The starting design was a nanobody of 119 residues, posed against an AlpA family transcriptional regulator from bacteria; the target sequence shown may be only one domain of that protein. Nothing here was measured at the bench: the structures and the effects on binding are all computed predictions.

Target sequence: MYLEENKTKEDYKRDLSNTKVLRMKELPDVVGAKSSTIYTWIREGKFPAPKKMQRISIWDKDVVENWVAEKLAS

Starting nanobody: QVKLQESGGGLVQPGESLTLSCAVSVRDFNFLSVGWYRQAPGKQREMVASIVTLFREVYLDSVKGRFTVSRDNTKNTVKLQMNSLKPEDTAIYYCNAIRLDGDDVEHYWGQGTQVTVSS

The two are predicted to dock like this:
């Protein structure tokens, strides 16, 4: 995410709002689910697939947020 | 187990404001999506305002600009600020929490609090 600074919730939200991509360490906070749950979704092919940039997995923030919104709408 | 308790309902005049509060008893509050639904007599329950993700709040069109949902993860509370209330806002308001676990979308509901806006 960002260097282990002593940031407020508002500073954290502002930093993430300025990015277009997310990494796994940020997904639980954005999605509101534990990382173990997210990994299960990925393994089962239910969660948006990451893009591979060299050896790093990244996700489009908008794609993740739309997926969560659709899942919650039942 | 998730328990939700609403408070703050009552009878108000058109144009007045109310703040609803919901205390949520759970260990993992941060991993719940939270929001407010309402149900008027003879109508289906409808979503009023929901905190869907860290960055995304969703509102019923008819309340946009008048209602604001918020959460305090330190106190495990959810609030709904209702301004410029109208008679059509009269309903039982329910606090709602949603847990995502595998394939399941689990809803938890409070008992509801009555909001009545007189005409």

Residues in both chains are numbered sequentially along the sequences shown, so the nanobody numbers do not follow an antibody scheme.

In the starting pose, all three CDR loops touched the target. From CDR1, the binder's F31 lay against target residues P28, G32, A33 and K34, while S33 met L72. In CDR2, V52 sat on V68, A69 and L72, and T53 made an H-bond to E65. L54 contacted K13 and V30, F55 covered K13, L16, S17, K61 and E65, and R56 paired its positive charge with E65 and made an H-bond to N66. In CDR3, I98 rested on L72, L100 reached W41, K71 and L72, the backbone of G102 made an H-bond to W41, and D103 formed a salt bridge with K46.

The target surface is therefore mixed: greasy patches around V30 and V68 to L72, with acids and lysines between them. Each mutant below was compared with the working design, meaning the best one found up to that point.

## Trial 1: V105P

The first mutant carried V105P, late in CDR3, and was favored by the calculation over the starting design. It became the working design. V105 had only grazed the target's K71, whereas P105 made fuller contact with it. Elsewhere in CDR3, the binder's D101 gained contact with A33 and an H-bond to T37. There were losses too: L100 let go of W41, and the backbone H-bond between L54 and V30 disappeared. The new polar contact at D101 may have helped, but the contacts can't show which change mattered most.

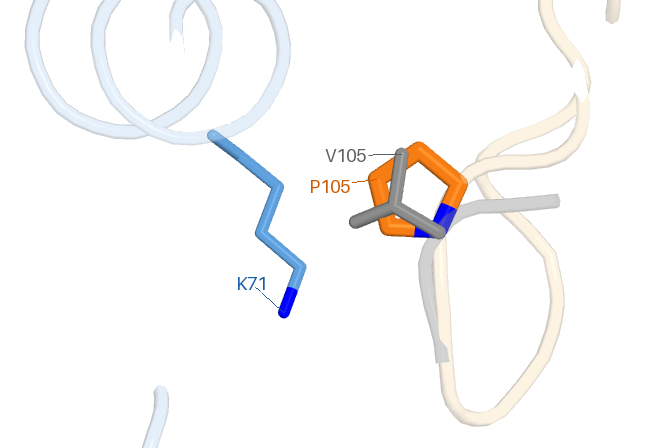
Close-up of V105P near target residue K71, with the old side chain in gray, the new one in orange and the target's residues in blue. Here and below, any dashes link polar atoms that lie close in one sampled model; the discussion ignores those that don't recur across predictions.

## Trial 2: D103I

Next came D103I, also in CDR3. Computed binding went down, and the working design stayed as it was. D103 had made only slight contact with the target's K71, though in the starting pose it had also paired with K46. I103 was not placed reliably, so there were no new contacts to compare. A likely factor is charge: isoleucine gives up a negative side chain in a neighborhood that contains lysines.

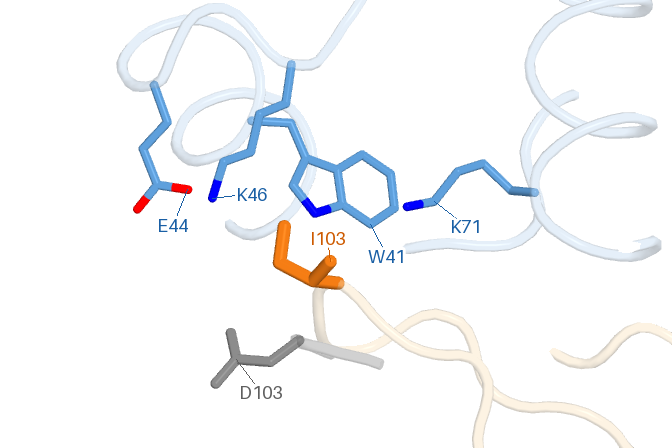
Close-up of D103I, with target residues W41, E44, K46 and K71 drawn.

## Trial 3: I98W

In this mutant, I98 in CDR3 was replaced by tryptophan. The calculation strongly disfavored I98W, so the working design was kept. I98 had rested against the target's L72, one nonpolar side chain against another. The model gave no dependable position for W98. Tryptophan is also largely nonpolar, so greasiness alone doesn't explain the drop; its much greater size may have been the problem.

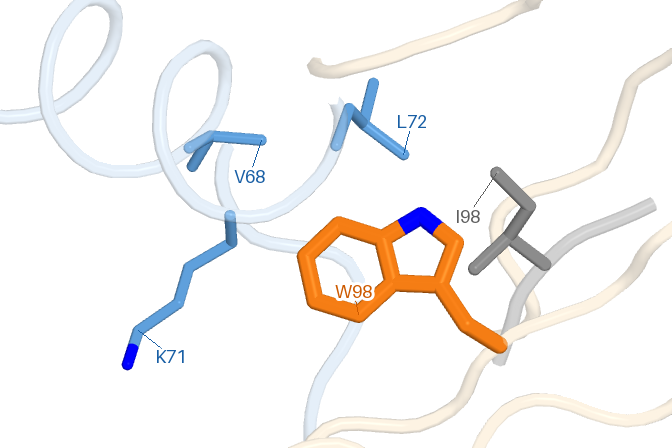
Close-up of I98W, with target residues V68, K71 and L72 drawn.

## Trial 4: R56H and I98F

Two mutations were made together here, R56H in CDR2 and I98F in CDR3. Computed binding fell a long way, and the working design did not change. R56 had made an H-bond to the target's N66, and I98 had covered L72. Neither replacement was confidently placed. Histidine is shorter than arginine and less reliably charged, while phenylalanine is bulkier than isoleucine. Either could have hurt, and this pair can't say which did.

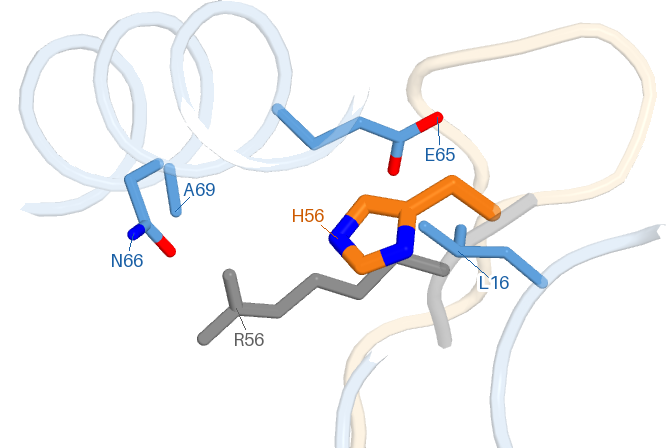
Close-up of R56H, with target residues L16, E65, N66 and A69 drawn.

## Trial 5: F31V and F55R

This mutant combined F31V in CDR1 with F55R in CDR2. It was heavily disfavored by the calculation, leaving the working design in place. F31 had covered P28, G32, A33 and K34 on the target, and F55 had spread over L16, S17, V30, K61 and E65. With no trustworthy pose for the mutant, the new contacts are unknown. Both mutations removed an aromatic ring, which probably cost nonpolar contact, but their separate shares can't be told apart.

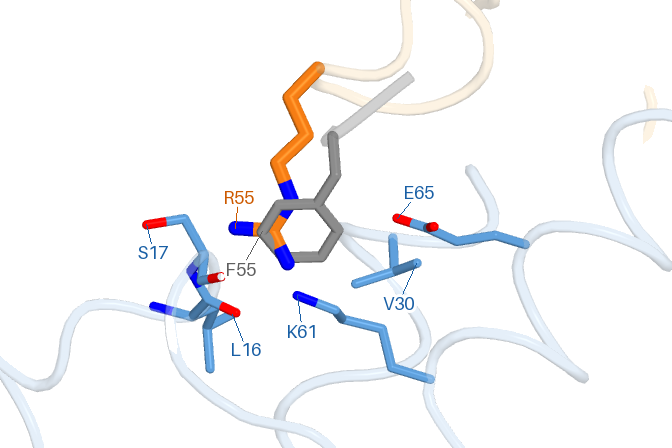
Close-up of F55R laid onto the earlier design's pose, with target residues L16, S17, V30, K61 and E65 drawn.

## Trial 6: F31L and S33D

Both mutations were in CDR1: F31L and S33D. The result was a large drop in computed binding, and the working design stood. F31 had the same contacts as before, on P28, G32, A33 and K34, and S33 touched L72. The mutant's own interface could not be modelled with confidence. Leucine is nonpolar but lacks the flat ring of phenylalanine, and aspartate brings a negative charge toward a leucine. Both are plausible costs, and neither was isolated.

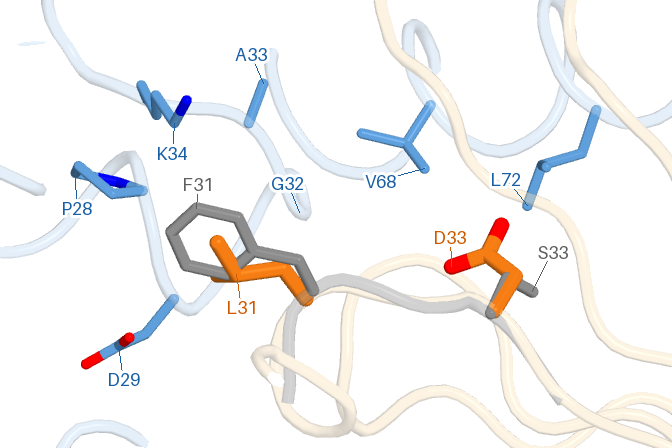
Close-up of F31L and S33D laid onto the earlier design's pose, with target residues P28, D29, G32, A33, K34, V68 and L72 drawn.

## Trial 7: L100Y

L100Y changed a CDR3 residue that sat on the target's K71 and L72. The calculation ranked the mutant far below the working design, which was therefore retained. No reliable placement was available for Y100. Tyrosine is larger than leucine and carries a polar hydroxyl, so it may have suited this mostly nonpolar contact poorly.

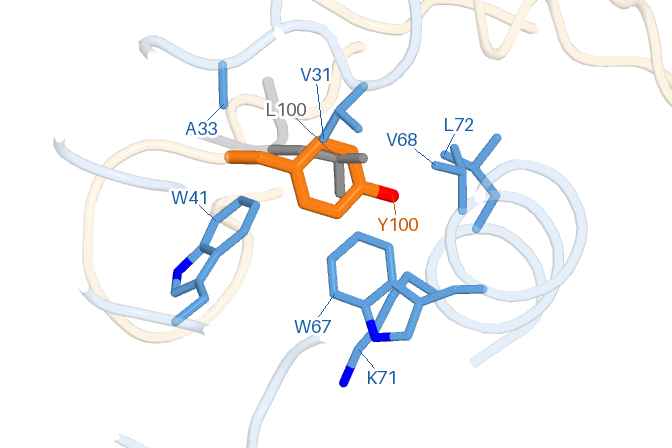
Close-up of L100Y, with target residues V31, A33, W41, W67, V68, K71 and L72 drawn.

## Trial 8: F55Y

At position 55 in CDR2, phenylalanine became tyrosine. F55Y was disfavored by the calculation, though not as severely as many of the other losing mutants so far, and the working design remained. This time the new pose could be read. F55 had covered L16, S17, V30, K61 and E65; Y55 kept only L16, adding contact with K13 and a backbone H-bond to it. Nearby, T53 lost E65, V52 lost A69, and R56 lost its H-bond to N66. The added hydroxyl makes the ring more polar, which may be why it left the nonpolar V30.

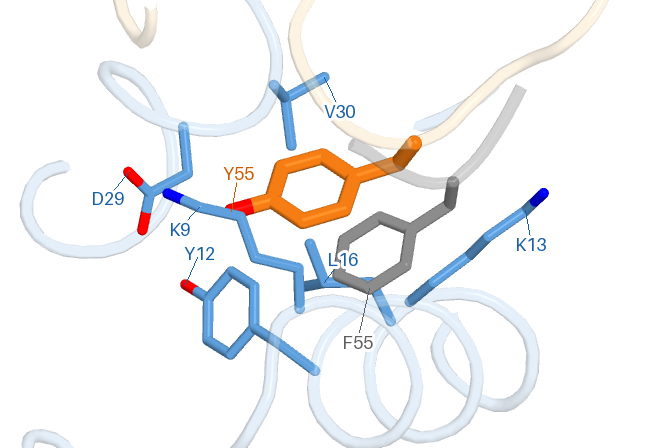
Close-up of F55Y with the old binder laid onto the new pose, and target residues K9, Y12, K13, L16, D29 and V30 drawn.

## Trial 9: D101F

D101F replaced an acid in CDR3 with an aromatic side chain. Computed binding dropped sharply, so the working design carried on unchanged. D101 had contacted A33 and T37 on the target and made an H-bond to T37. F101 had no confidently modelled position. A phenylalanine side chain can't form an ordinary H-bond of that kind, and losing it is a reasonable explanation for the result.

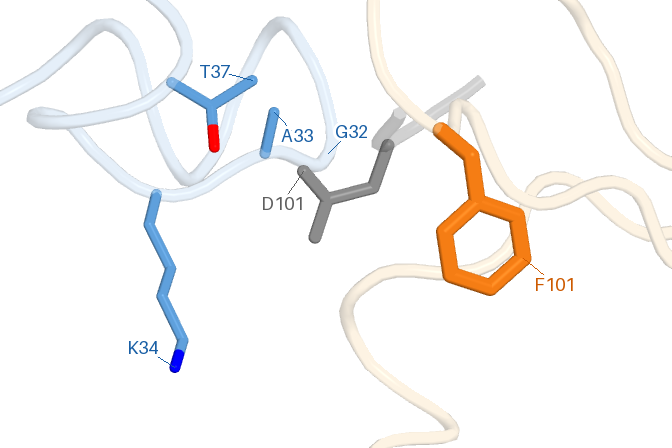
Close-up of D101F, with target residues G32, A33, K34 and T37 drawn.

## Trial 10: L54R

Here L54 in CDR2 became arginine. L54R was favored by the calculation and was carried forward as the new working design. L54 had rested on the target's V30; R54 instead formed a salt bridge with D29. Its neighbor T53 picked up contact with V30 and an H-bond to E65. The simplest reading is charge: a positive side chain gained an acidic partner, while T53 kept V30 in contact.

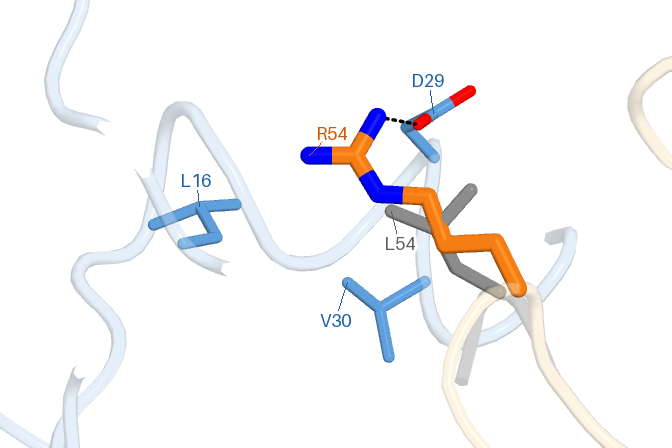
Close-up of L54R, with target residues L16, D29 and V30 drawn.

## Trial 11: T53S and R54L

This mutant paired T53S with R54L, the second of which put back the earlier leucine. It fell far below the working design in the calculation and was dropped. T53 had touched V30, E65 and V68, with an H-bond to E65, and R54 had its salt bridge with D29. Neither new side chain was placed with confidence. Leucine can't pair with D29, and serine lacks threonine's methyl group. Because R54L alone would simply restore the previous working design, which ranked lower but not drastically so, T53S probably added to the loss.

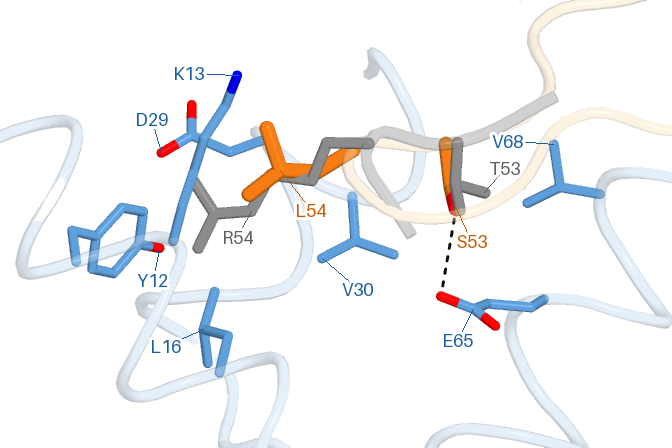
Close-up of R54L and T53S, with target residues Y12, K13, L16, D29, V30, E65 and V68 drawn.

## Trial 12: S33N and F55W

S33N in CDR1 and F55W in CDR2 were introduced together. Computed binding went up, and this mutant became the working design. N33 kept the contact with L72 that S33 had made. W55 shifted its footprint: it held V30 and K61, gave up L16, S17 and E65, and reached T19 and L22. R56 also gained a salt bridge with D62, although V52 lost L72 and T53 lost V68. Tryptophan's broad aromatic surface may suit this patch, but the two mutations were never tested apart.

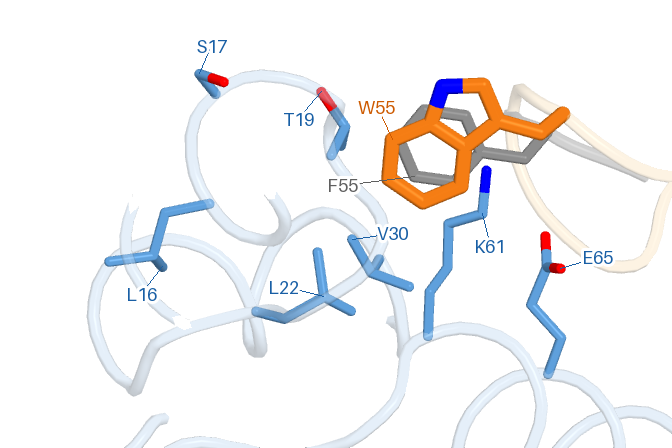
Close-up of F55W, with target residues L16, S17, T19, L22, V30, K61 and E65 drawn.

## Trial 13: I98F and G102R

I98F returned, this time alongside G102R, both in CDR3. The calculation strongly disfavored the combination, and the working design was kept. I98 had been on L72, and the backbone of G102 had made an H-bond to W41. The mutant gave no pose solid enough to interpret. Arginine adds a long, charged side chain where glycine has none, so crowding near W41 is possible, but the enlarged residue at 98 could equally be involved.

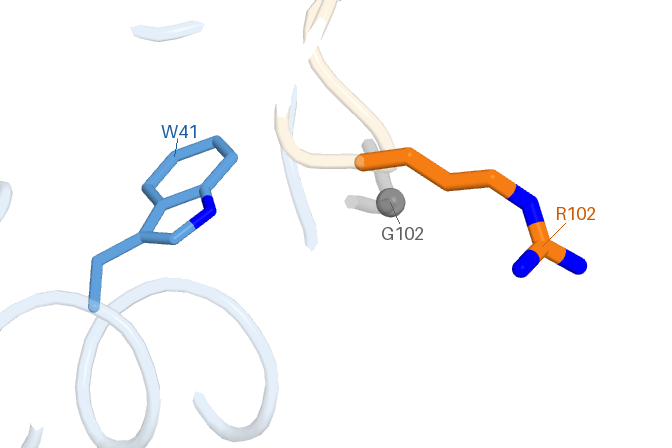
Close-up of G102R, with target residue W41 drawn.

## Trial 14: S50P

S50P altered a CDR2 residue at the edge of the interface. Even so, computed binding fell steeply, and the working design was unchanged. S50 had only brushed the target's L72, and P50 had no lasting contact at all. The larger changes were next door: V52 lost A69, and R56 lost its salt bridge with D62. Proline restricts the backbone, so it may have disturbed the loop that presents those neighbors.

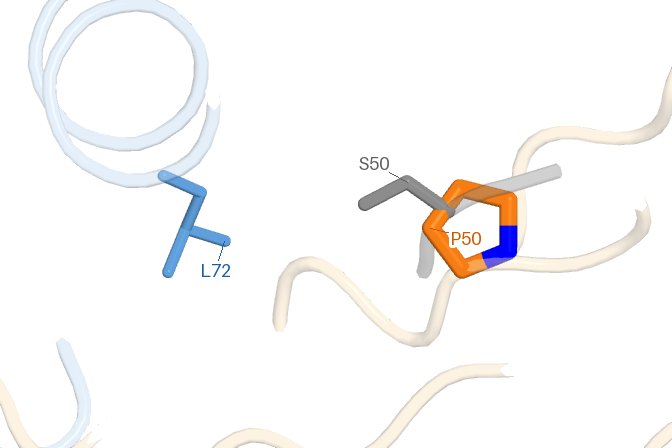
Close-up of S50P, with target residue L72 drawn.

## Trial 15: V52L

V52L was a small enlargement of a nonpolar side chain in CDR2. The mutant was strongly disfavored by the calculation, so the working design stayed. V52 had sat on V68 and A69; L52 kept A69 but exchanged V68 for L72. Around it, T53 lost its H-bond to E65, W55 lost K61, and R56 lost D62. Gains appeared too, including an R54 salt bridge with D29, yet the prediction still fell. The extra size probably didn't fit without shifting the neighbors.

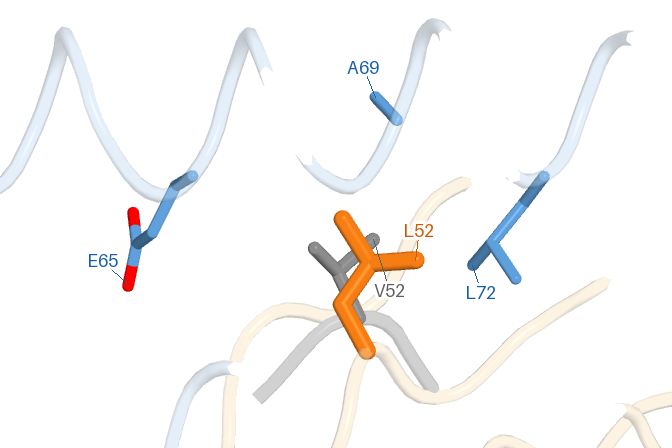
Close-up of V52L with the old binder laid onto the new pose, and target residues E65, A69 and L72 drawn.

## Trial 16: I98Y and D101M

Two CDR3 residues changed in this mutant, through I98Y and D101M. Computed binding went down by a large margin, and the working design was retained. I98 had covered L72, while D101 had touched A33 and made an H-bond to T37. The replacements had no dependable pose. Tyrosine is bulkier and more polar than isoleucine, and methionine lacks aspartate's charge; the two effects can't be separated here.

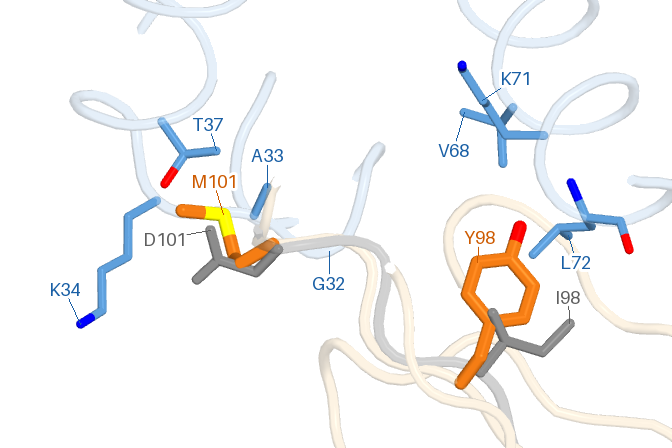
Close-up of D101M and I98Y laid onto the earlier design's pose, with target residues G32, A33, K34, T37, V68, K71 and L72 drawn.

## Trial 17: R56N

R56N shortened a CDR2 side chain and removed its charge. The calculation put it far below the working design, which did not change. R56 had formed salt bridges with both D62 and E65 and an H-bond to N66. N56 retained only faint contact with E65. V52 did gain L72, but that evidently didn't compensate in the prediction. Asparagine is neutral, so the lost charge pairing is the natural explanation.

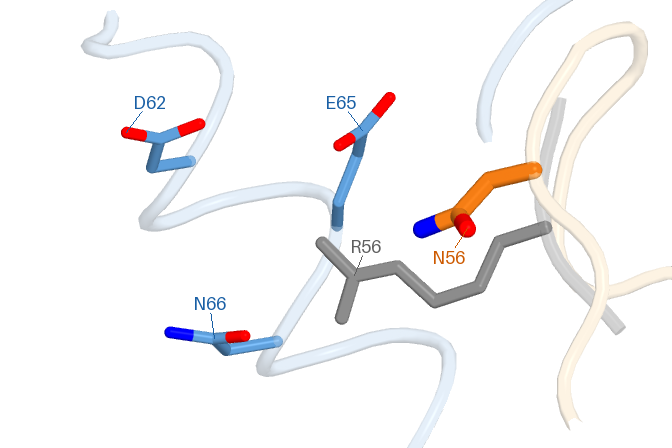
Close-up of R56N, with target residues D62, E65 and N66 drawn.

## Trial 18: I98D

I98D placed an acid where CDR3 met the target's L72. It was strongly disfavored by the calculation, and the working design held. D98 still touched L72, so the contact survived while its chemistry changed: a charged group now faced a nonpolar one. V52 also lost V68 and A69, and T53 lost its H-bond to E65. R54 regained D29 and W55 gained L16, without rescuing the computed result.

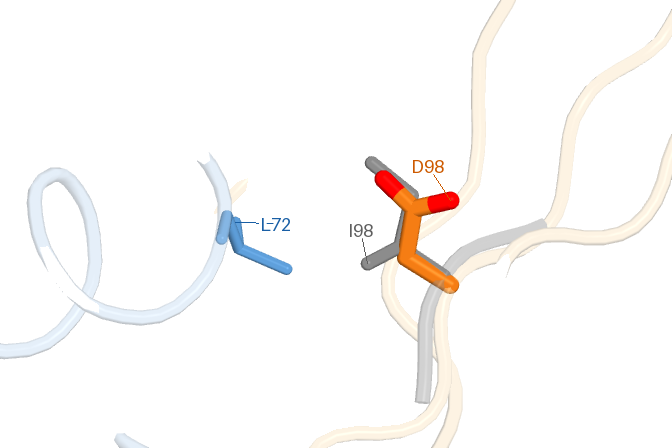
Close-up of I98D with the old binder laid onto the new pose, and target residue L72 drawn.

## Trial 19: D101K

With D101K, the charge at this CDR3 position was reversed. Computed binding dropped heavily, leaving the working design as it was. D101 had contacted A33 and made an H-bond to T37; K101 merely skimmed W41. L100 moved from L72 to W67, and the backbone H-bond of G102 switched from W41 to K71. D103 gained a salt bridge with K46, but the prediction still worsened, probably in part because the acid's link to T37 was gone.

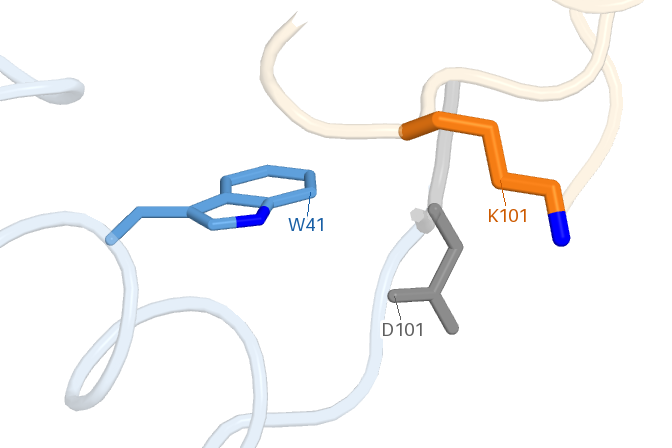
Close-up of D101K with the old binder laid onto the new pose, and target residue W41 drawn.

## Where the design ended up

The best design overall was the mutant from trial 12, carrying V105P, L54R, S33N and F55W. It was predicted to be far better than the starting nanobody, and its modelled interface was confident. Whether it really binds is unknown.

Final nanobody: QVKLQESGGGLVQPGESLTLSCAVSVRDFNFLNVGWYRQAPGKQREMVASIVTRWREVYLDSVKGRFTVSRDNTKNTVKLQMNSLKPEDTAIYYCNAIRLDGDDPEHYWGQGTQVTVSS

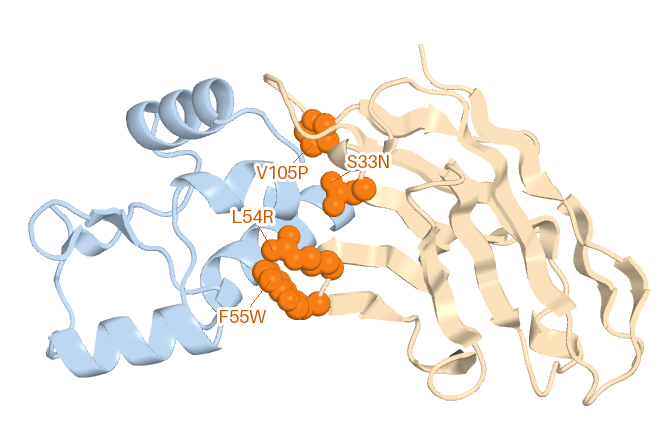
The whole final complex, with the target in pale blue, the binder in pale orange and the side chains that differ from the start as orange spheres.

## What this target wants from a binder

The predictions favor a compact nonpolar residue at binder position 98, against the target's L72. Isoleucine outranked every replacement tried, although phenylalanine and tyrosine were tested only in pairs. Leucine at 100 and valine at 52 also look worth keeping: tyrosine at 100 and leucine at 52 were each strongly disfavored alone.

Position 55 favors a broad aromatic side chain near V30 and K61. Tryptophan came out ahead, though together with S33N, while tyrosine ranked below phenylalanine. F31 should probably stay aromatic over P28 to K34, but its replacements were always tested with a partner.

Charge matters at specific places. R56 suits the acids D62 and E65, and its loss alone was costly. D101 suits T37, and neither a greasy nor a positive side chain replaced it well. Arginine at 54 was favored when it paired with D29, although that salt bridge is absent from the final listed contacts. T53, with its H-bond to E65, is probably best left alone.

The predictions advise against proline at 50, an acid at 98, and swapping D103 for a nonpolar residue. Proline at 105, by contrast, was favored, so the same residue can help in one loop position and hurt in another.